# Replacements in an antibody Fv against an acyl carrier protein

The target was the acyl carrier protein from Ignavibacteriota.

Target sequence: MSEQKYSDLIRNFIVDNFLFGDDSQLKNDTPLFEKGIIDSTGVLELVSFIEENYKITILDDELVQDNFSSISSIEKFLQNKLNNKNS

Starting Fv, with VH and VL each numbered sequentially: VH: EVQLVQSGAEVKKPGSSVKVSCKASGGIFSHYAISWVRQAPGQGLEWMGGILLFIGKINYAQKFQGRVTITADESTSTAYMELSSLRSEDTAVYYCARYPIFDRRVPDISASWGQGTLVTVSS VL: NFMLTQPHSVSESPGKTVTISCTRSSGSIKYNLAYWYQQRPGSAPTTVIYRDDKRSSGVPDRFSGSIDSSSNSASLTISGLKTEDEADYYCQSLDDTLFAVVFGGGTKLTVL

Predicted structure:
């Protein structure tokens, strides 16, 4: 999958579930936790969405703030995770 | 094994500040919330505030808003509580307690308590 | 905000059953997580019940927790009472979305 396609799916999920359809303030580098866009319940919902849609398992030591702090962080994590799964 | 080890007892003068540490072992530090609770002599448990470590969200009890500061250092797996403008009625045992926030991913999902830190405020 | 009300003290004989109540003053208790702590004199609290009805590791199965939505209360029940159960017991309500905590006033259990 292209980098833009991952970004689109994750962006849409965040907009729909946490921003109530309003994407006006969301950039790929927006700090999701510092801006209060995603709380701890939202992290679990996002993780479930990713695991279900990409058929992967996010390990406990991968569930760290650096991997989920922005759309860009999630995209990089997901790209690396999917590359390892396919290899 | 999940353990919380707090810093030692302190004697403080009125008007000063105290900073209590709570070092966590076991598990992934950011997968927990840390709560700070105090108990004055002969009194019940009183919540002061807490931090959700994964998202960095801090919530203070209204009674302590403006006097308490909660921080954490992930590199040392240590949470801190600082109480300023100390008065004699702040004499208490101060506890930290740890709560898992990702219950599906943490083997020990019960809350754990530190051993307590006695802070005595006297002139 | 809300309060959690516990009886100040309860007493019962060895071998009997005691129930300690914890009533929430406003809002529904079922939307928060109830915790129960045991504290012996001079010691830190220890968790007995977490997340409404789950026993902490090492806690005997004669300890149980429950929620009653109709009375808006949590309960700690101790069956087969032993003299070692004599302690102060605190309920706690946890809103894990905001990480907001409220404690009950505590109940002194005496085993006669």
């Amino acid at each position: 999958m292209s980098e833009q396609k991952y970004s689109d799916l994750i962006r849409n999920f965040i907009v729909d579930n946490f921003l109530f359809g309003d994407d006006s303030q969301l950039k790929n580098d927006t700090p999701l936790f510092e801006k209060g866009i995603i709380d701890s319940t939202g992290v679990l919902e996002l993780v479930s969405f990713i695991e279900e849609n990409y058929k992967i398992t996010i390990l406990d030591d991968e569930l760290v703030q650096d991997n989920f702090s922005s759309i860009s962080s999630i995209e990089k994590f997901l790209q690396n995770k999917l590359n390892n799964k396919n290899s | 094994e999940v353990q919380l080890v707090q810093s030692g007892a302190e004697v403080k003068k009125p008007g000063s500040s105290v900073k209590v540490s709570c070092k966590a072992s076991g598990g992934i530090f950011s997968h927990y919330a840390i709560s700070w609770v105090r108990q004055a002599p002969g009194q019940g448990l009183e919540w002061m505030g807490g931090i959700l470590l994964f998202i960095g969200k801090i919530n203070y009890a209204q009674k302590f808003q403006g006097r308490v500061t909660i921080t954490a250092d992930e590199s040392t797996s240590t949470a801190y509580m600082e109480l300023s403008s100390l008065r004699s009625e702040d004499t208490a045992v101060y506890y930290c307690a740890r709560y898992p926030i990702f219950d599906r991913r943490v083997p020990d999902i019960s809350a754990s308590w530190g051993q307590g830190t006695l802070v005595t405020v006297s002139s | 905000n809300f309060m959690l009300t516990q009886p100040h003290s309860v007493s019962e004989s060895p071998g009997k059953t005691v129930t300690i109540s914890c009533t929430r003053s406003s809002g529904s208790i079922k939307y928060n997580l109830a915790y129960w702590y045991q504290q012996r004199p001079g010691s830190a609290p220890t968790t007995v019940i977490y997340r409404d009805d789950k026993r902490s590791s090492g806690v005997p199965d004669r300890f149980s927790g429950s929620i009653d939505s109709s009375s808006n209360s949590a309960s700690l029940t101790i069956s087969g009472l032993k003299t070692e159960d004599e302690a102060d017991y605190y309920c706690q309500s946890l809103d894990d979305t905001l990480f907001a905590v409220v404690f009950g006033g505590g109940t002194k259990l005496t085993v006669l």

Every structure and change in binding described here was predicted, not measured.

## VH F54N + VL T97A

With VH F54N + VL T97A, predicted affinity fell below that of the starting design, which remained the baseline. VH F54, in CDR-H2, had rested against target F33, V43, L63, V64 and Q65, while VL T97 only grazed target D39 and T41. The mutant could not be placed reliably. A small, polar asparagine probably suited that largely hydrophobic patch poorly, although the replacements were not tested separately.

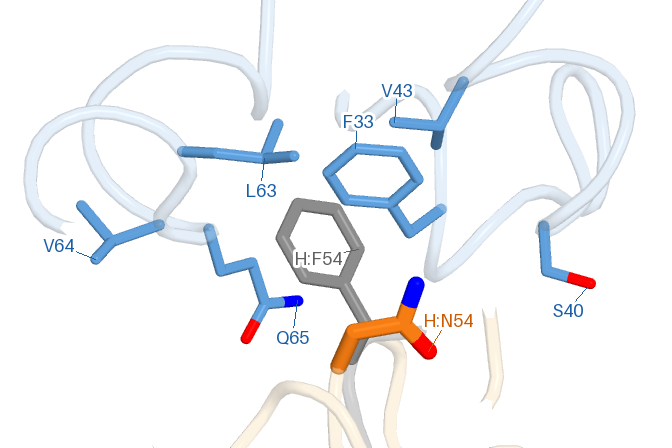
VH F54N, with the old side chain gray, the new one orange, and target F33, S40, V43, L63, V64 and Q65 blue. In every panel, a dashed line is a polar contact in that particular model; the text follows the consensus of the predictions, so the two can differ.

## VH G56D + VL A100Y

Modelled with the target, this mutant was seemingly a stronger binder, and it became the baseline. Neither position held a steady target contact before or after. Elsewhere, VH L52 gained packing against target F33, and VH I55 exchanged target D39 for E34 and Q65. VH F54 lost target V43, and VH R105 lost its salt bridge to target E51. These mixed shifts did not clearly explain the gain.

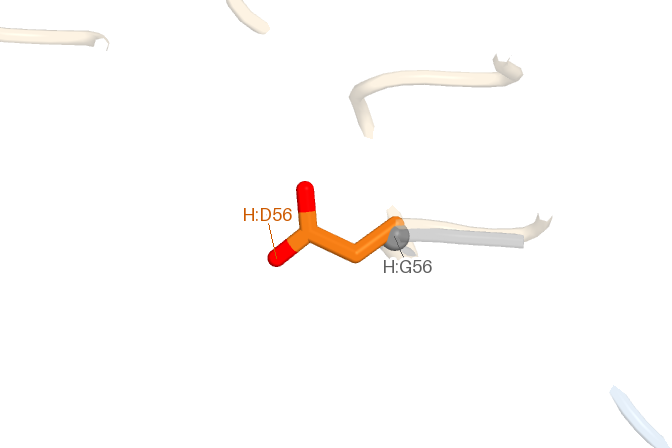
VH G56D, with no target residue near enough to be drawn.

## VH L52E + VL T97S

In predicted binding, this mutant was improved, and both replacements were kept. At VH 52 in CDR-H2, leucine's packing against target F33 gave way to a hydrogen bond from glutamate to target S40. VL 97 lost its faint contacts. VH F54 regained target V43 and VH R105 regained target E51, while VH I55 lost target E34 and Q65, and the VH I101 backbone lost its bond to target S40. A carboxylate is a good acceptor for a serine hydroxyl, so the new pairing may have contributed.

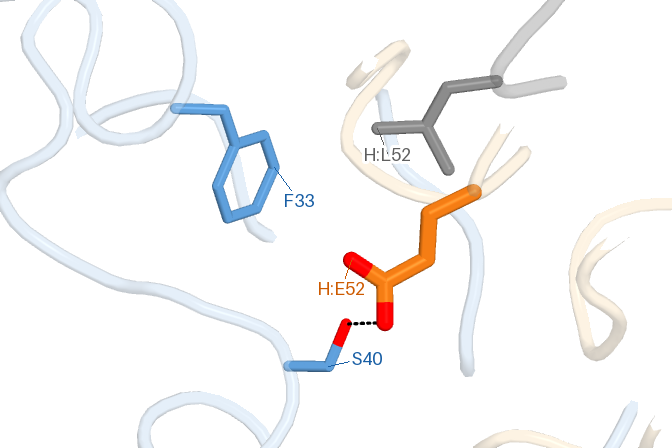
VH L52E beside target F33 and S40.

## VH F54Y + VH I55F

Computed binding went down with VH F54Y + VH I55F, so the baseline stood. VH Y54 kept target F33, V64 and Q65 but lost V43 and L63. VH F55 spread from target F33, isoleucine's partner, onto D39, S40 and V43. Two enlarged neighbours may have competed for the same surface, or tyrosine's hydroxyl may have been unwelcome there.

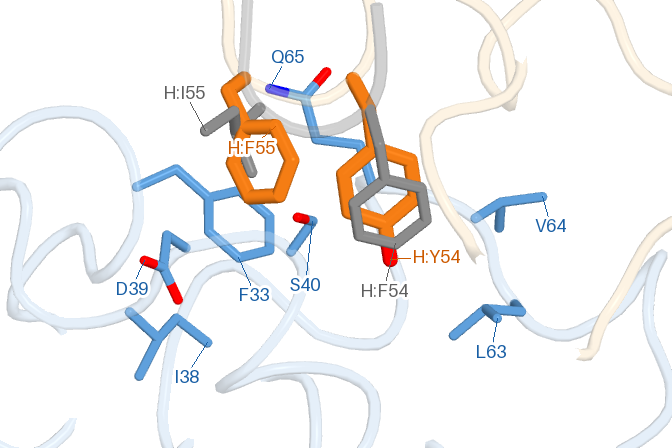
VH F54Y + VH I55F with target F33, I38, D39, S40, L63, V64 and Q65.

## VH I101L + VL S56P

Expected affinity after VH I101L + VL S56P was improved, making this the baseline. VH 101, in CDR-H3, only brushed target S40 as either isoleucine or leucine, and VL 56, in CDR-L2, had no lasting contact in either form. VH R105 picked up packing against target L63. Altered branching or proline's rigidity might have settled a loop, but the contacts offered little explanation.

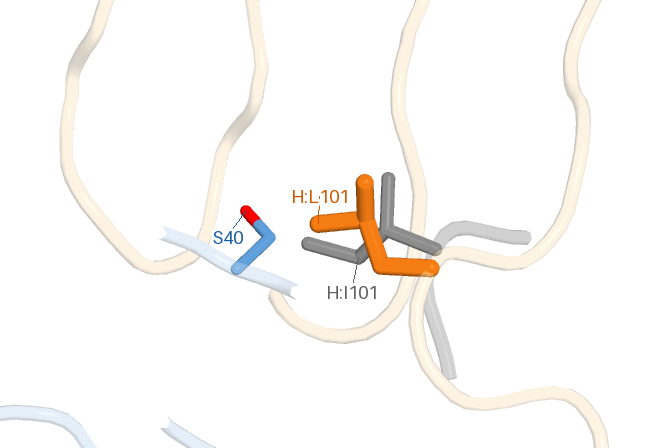
VH I101L next to target S40.

## VH E52D + VH I58T

With VH E52D + VH I58T, modelled affinity rose, and both were carried forward. Aspartate kept the hydrogen bond to target S40, while VH 58 made no steady contact either way. VH L101 and VH F102 now also packed against target S40. The shorter acid may have let CDR-H3 close around that serine, though the threonine could also have mattered.

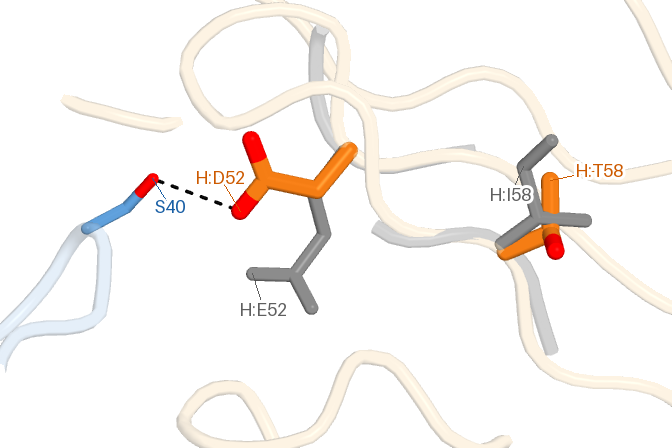
VH E52D + VH I58T, shown with target S40.

## VH H31V

The VH H31V mutant appeared a far weaker binder in the model and was dropped. In CDR-H1, histidine had packed against target D60 and L63 and hydrogen-bonded to the L63 backbone. Valine yielded no dependable complex. Here a lone replacement carried the blame, plausibly because valine is shorter and its side chain cannot form hydrogen bonds.

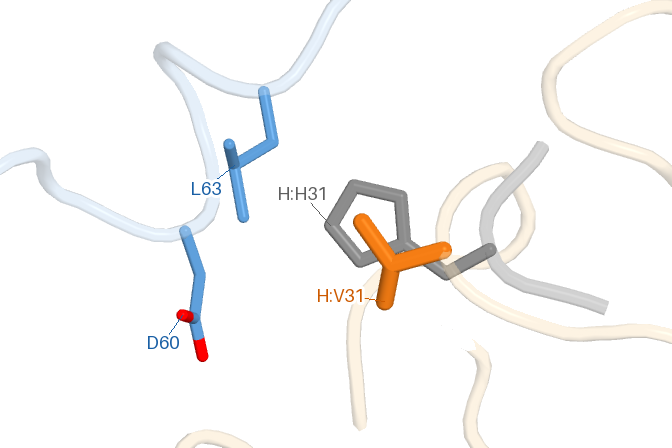
VH H31V beside target D60 and L63.

## VL D96L

As for predicted binding, VL D96L left it about unchanged and was not adopted. Both aspartate and leucine at this CDR-L3 position merely skimmed target T41. When trading a charge for a hydrocarbon matters so little, the side chain is probably peripheral to the interface.

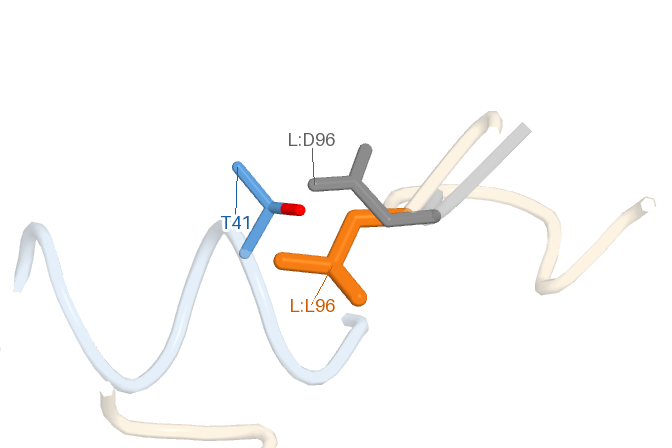
VL D96L near target T41.

## VH H31K + VH D52S

Predicted binding went down sharply with this pair, and neither was kept. The baseline had hydrogen bonds from VH H31 to the target L63 backbone and from VH D52 to target S40; the mutant's placement was too uncertain to assign contacts. Lysine can donate hydrogen bonds but, like valine, lacks histidine's flat ring. That suggested shape mattered at VH 31, although serine's share of the loss was unknown.

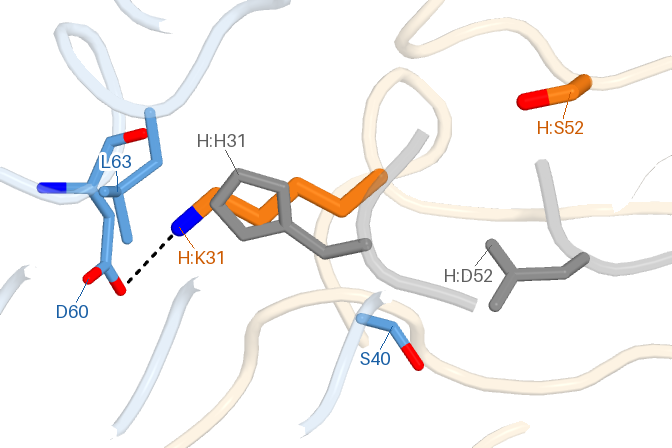
VH H31K + VH D52S with target S40, D60 and L63.

## VH I55L + VL S97I

Computed affinity after VH I55L + VL S97I was reduced, leaving the baseline in place. VH L55 lay against target F33 and D39 just as isoleucine had, and VL 97 still only grazed target D39. The contacts did not explain the decline: keeping the same partners did not guarantee the same result.

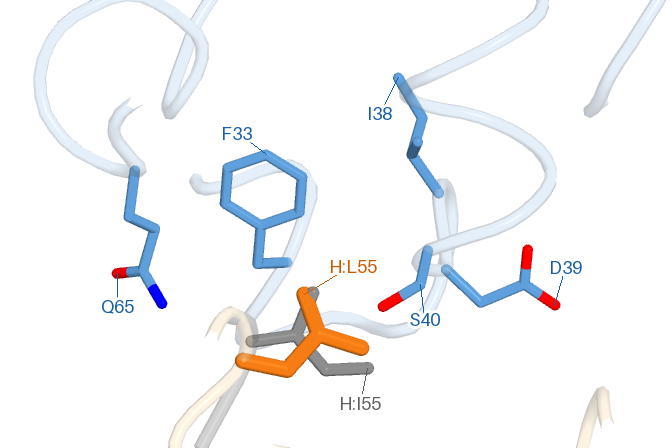
VH I55L among target F33, I38, D39, S40 and Q65.

## VH F54S + VH R105M

With VH F54S + VH R105M, predicted affinity fell steeply, and the mutant was set aside. In CDR-H3, VH R105 had formed salt bridges with target E51 and D60 and a hydrogen bond to the target I58 backbone. Methionine is long but uncharged, and serine offers little of the surface that VH F54 had laid on the hydrophobic patch. No reliable binding arrangement emerged, and either loss could have been responsible.

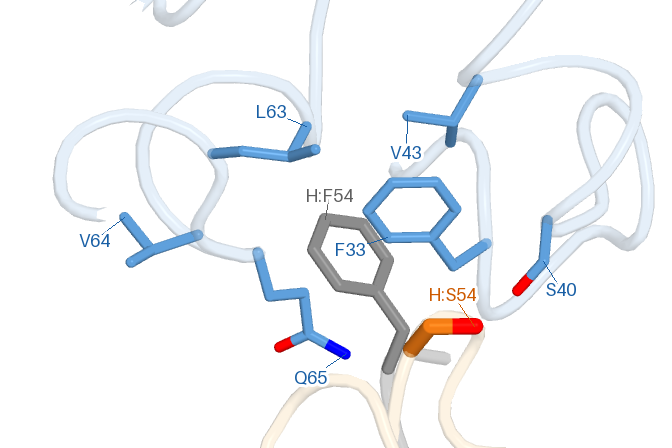
VH F54S with target F33, S40, V43, L63, V64 and Q65.

## VH F54Y + VH D56T

In the modelled complex, this mutant seemed a much weaker binder, so the baseline held. VH Y54 retained all of phenylalanine's contacts and added a hydrogen bond to the target V64 backbone, while VH 56 lost a slight touch on target Q65. These contacts did not account for so large a drop. Burying a hydroxyl or removing the aspartate may have been costly; both tyrosine mutants fared worse, but neither isolated it.

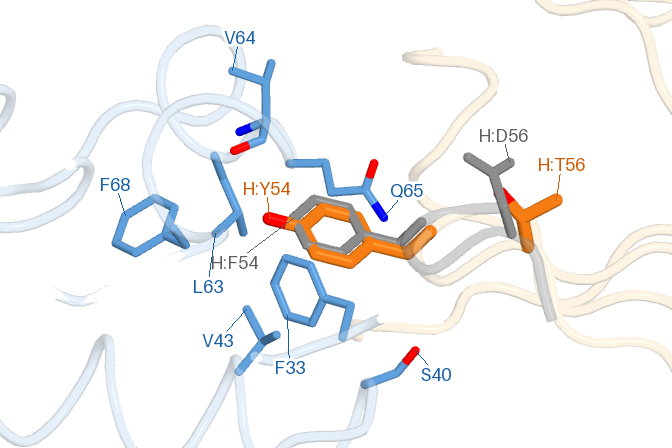
VH F54Y + VH D56T with target F33, S40, V43, L63, V64, Q65 and F68.

## VH F54L + VH R105Y

In terms of expected binding, this mutant was severely impaired and was discarded. It had no trustworthy placement on the target. Leucine kept VH 54 hydrophobic but lacked the ring that had spanned the patch around target F33. Tyrosine at VH 105 could not reproduce arginine's salt bridges to target E51 and D60. Either could explain the result, so leucine's own effect remained open.

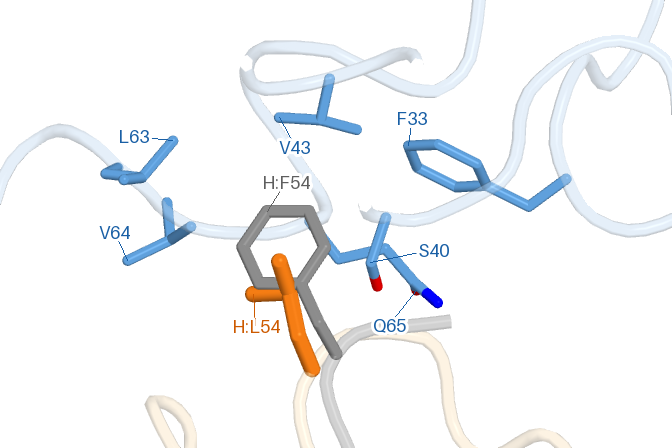
VH F54L beside target F33, S40, V43, L63, V64 and Q65.

## VH I28Q + VH I55P

Modelled binding dropped a long way with VH I28Q + VH I55P, and neither was retained. VH I28, in CDR-H1, had leaned on target D60, and VH I55 on target F33 and D39. The new contacts could not be established. Glutamine made a packing residue polar, while proline, which restricts the backbone, may have distorted CDR-H2 right beside VH F54.

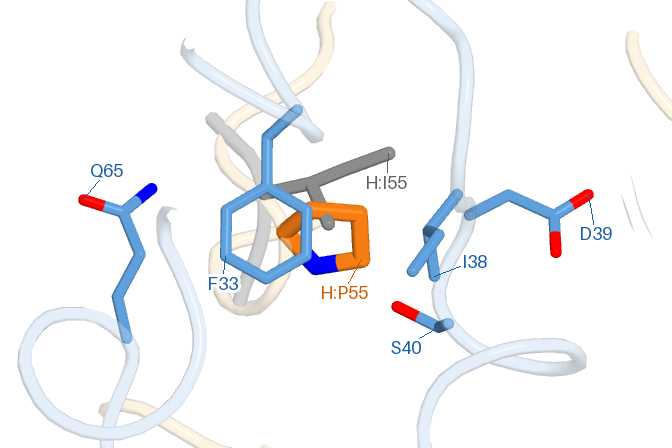
VH I55P with target F33, I38, D39, S40 and Q65.

## VH I109S

Predicted affinity after VH I109S was improved, and this mutant became the baseline. Neither isoleucine nor serine at this CDR-H3 position contacted the target steadily, but VH R105 gained packing against target L44. The benefit belonged to this replacement alone and was presumably indirect, perhaps because a smaller, polar residue let the loop sit differently.

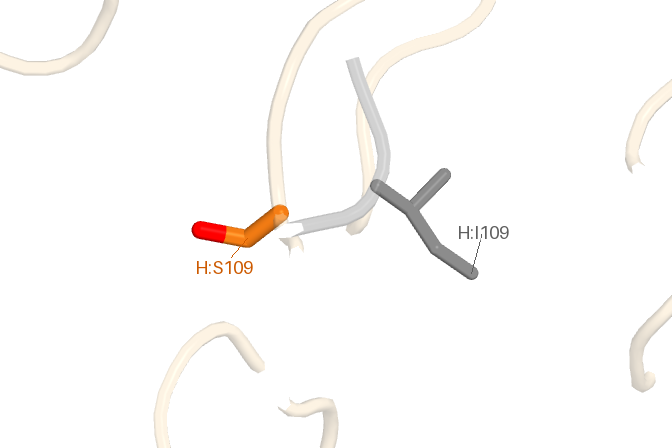
VH I109S, with no target residue close enough to appear.

## VH D52P + VH R105L

With VH D52P + VH R105L, computed affinity fell heavily, and the baseline stayed. Proline lost the hydrogen bond to target S40. Leucine still touched target L63 but gave up L44, the salt bridges to E51 and D60, and the bond to the I58 backbone. VH R104 now paired with target E51 and VH I28 reached target D61, apparently without making up the difference. Lost polar interactions at either site were a likely cause.

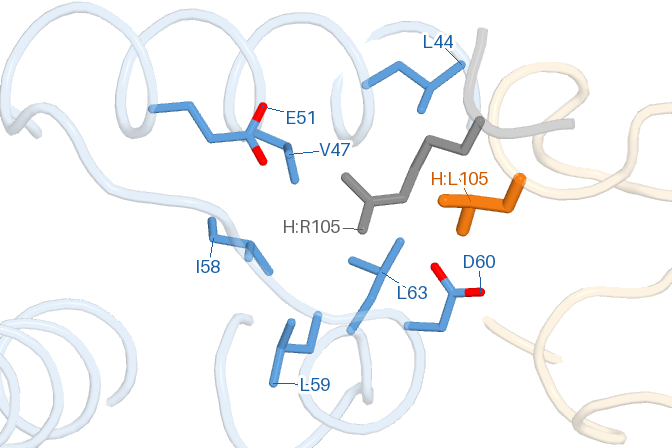
VH R105L among target L44, V47, E51, I58, L59, D60 and L63.

## VH F54K + VH F102A

This mutant looked a far weaker binder when modelled and was not taken further. VH F102 had covered target S40, V43, L44 and L63, sharing V43 and L63 with VH F54. With both rings gone, no convincing complex was found. Lysine would bring a charge to a hydrophobic surface and alanine would leave a gap, and both could have hurt.

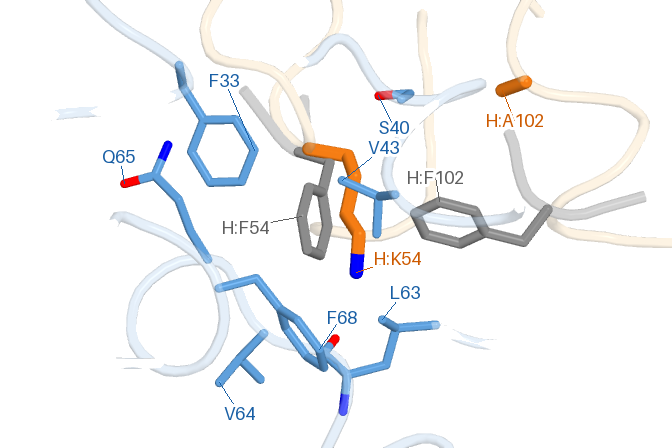
VH F54K + VH F102A with target F33, S40, V43, L63, V64, Q65 and F68.

## VH F54L + VH I55K

Expected binding went down greatly with VH F54L + VH I55K, so the baseline was kept. Both original side chains had packed against target F33, and VH I55 also against D39. Lysine might in principle have paired with that aspartate, but the mutant could not be positioned with confidence. Weaker hydrophobic cover of target F33 was a plausible cause.

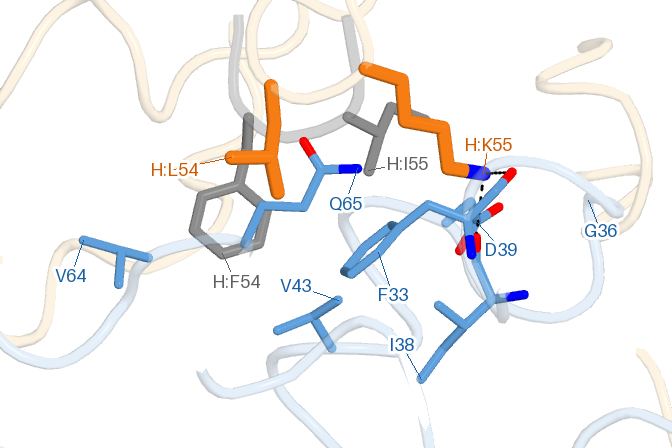
VH F54L + VH I55K with target F33, G36, I38, D39, V43, V64 and Q65.

## The final design and what the target wants

The best design was the baseline reached with VH I109S, predicted to bind far better than the start and modelled with a confident interface. It carried L52D + G56D + I58T + I101L + I109S in VH and S56P + T97S + A100Y in VL.

Final sequence: VH: EVQLVQSGAEVKKPGSSVKVSCKASGGIFSHYAISWVRQAPGQGLEWMGGIDLFIDKTNYAQKFQGRVTITADESTSTAYMELSSLRSEDTAVYYCARYPLFDRRVPDSSASWGQGTLVTVSS VL: NFMLTQPHSVSESPGKTVTISCTRSSGSIKYNLAYWYQQRPGSAPTTVIYRDDKRPSGVPDRFSGSIDSSSNSASLTISGLKTEDEADYYCQSLDDSLFYVVFGGGTKLTVL

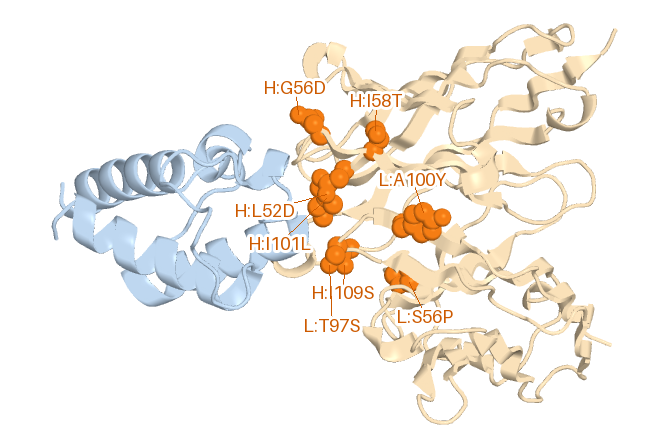
The whole final complex, with the target pale blue, the binder pale orange and side chains that differ from the start as orange spheres.

The predictions favored an interface carried by VH. Its hydrophobic centre had phenylalanines at VH 54 and 102, together covering target F33, V43, L44, L63 and V64, flanked by isoleucines at VH 28 and 55. Around these, they favored well-matched polar groups: histidine at VH 31 for the target backbone at D60 and L63, an acid at VH 52 for target S40, and arginine at VH 105 for target E51 and D60. VH L101 and VH R104 added packing on target S40 and L44, respectively.

The predictions argued against replacing VH H31 or VH F54, removing the charge at VH 105, or putting proline at VH 52 or 55. Most of that evidence came from paired replacements; only the preferences for histidine over valine at VH 31 and serine over isoleucine at VH 109 were isolated. Every predicted gain left the central side chains intact and adjusted the residues around them.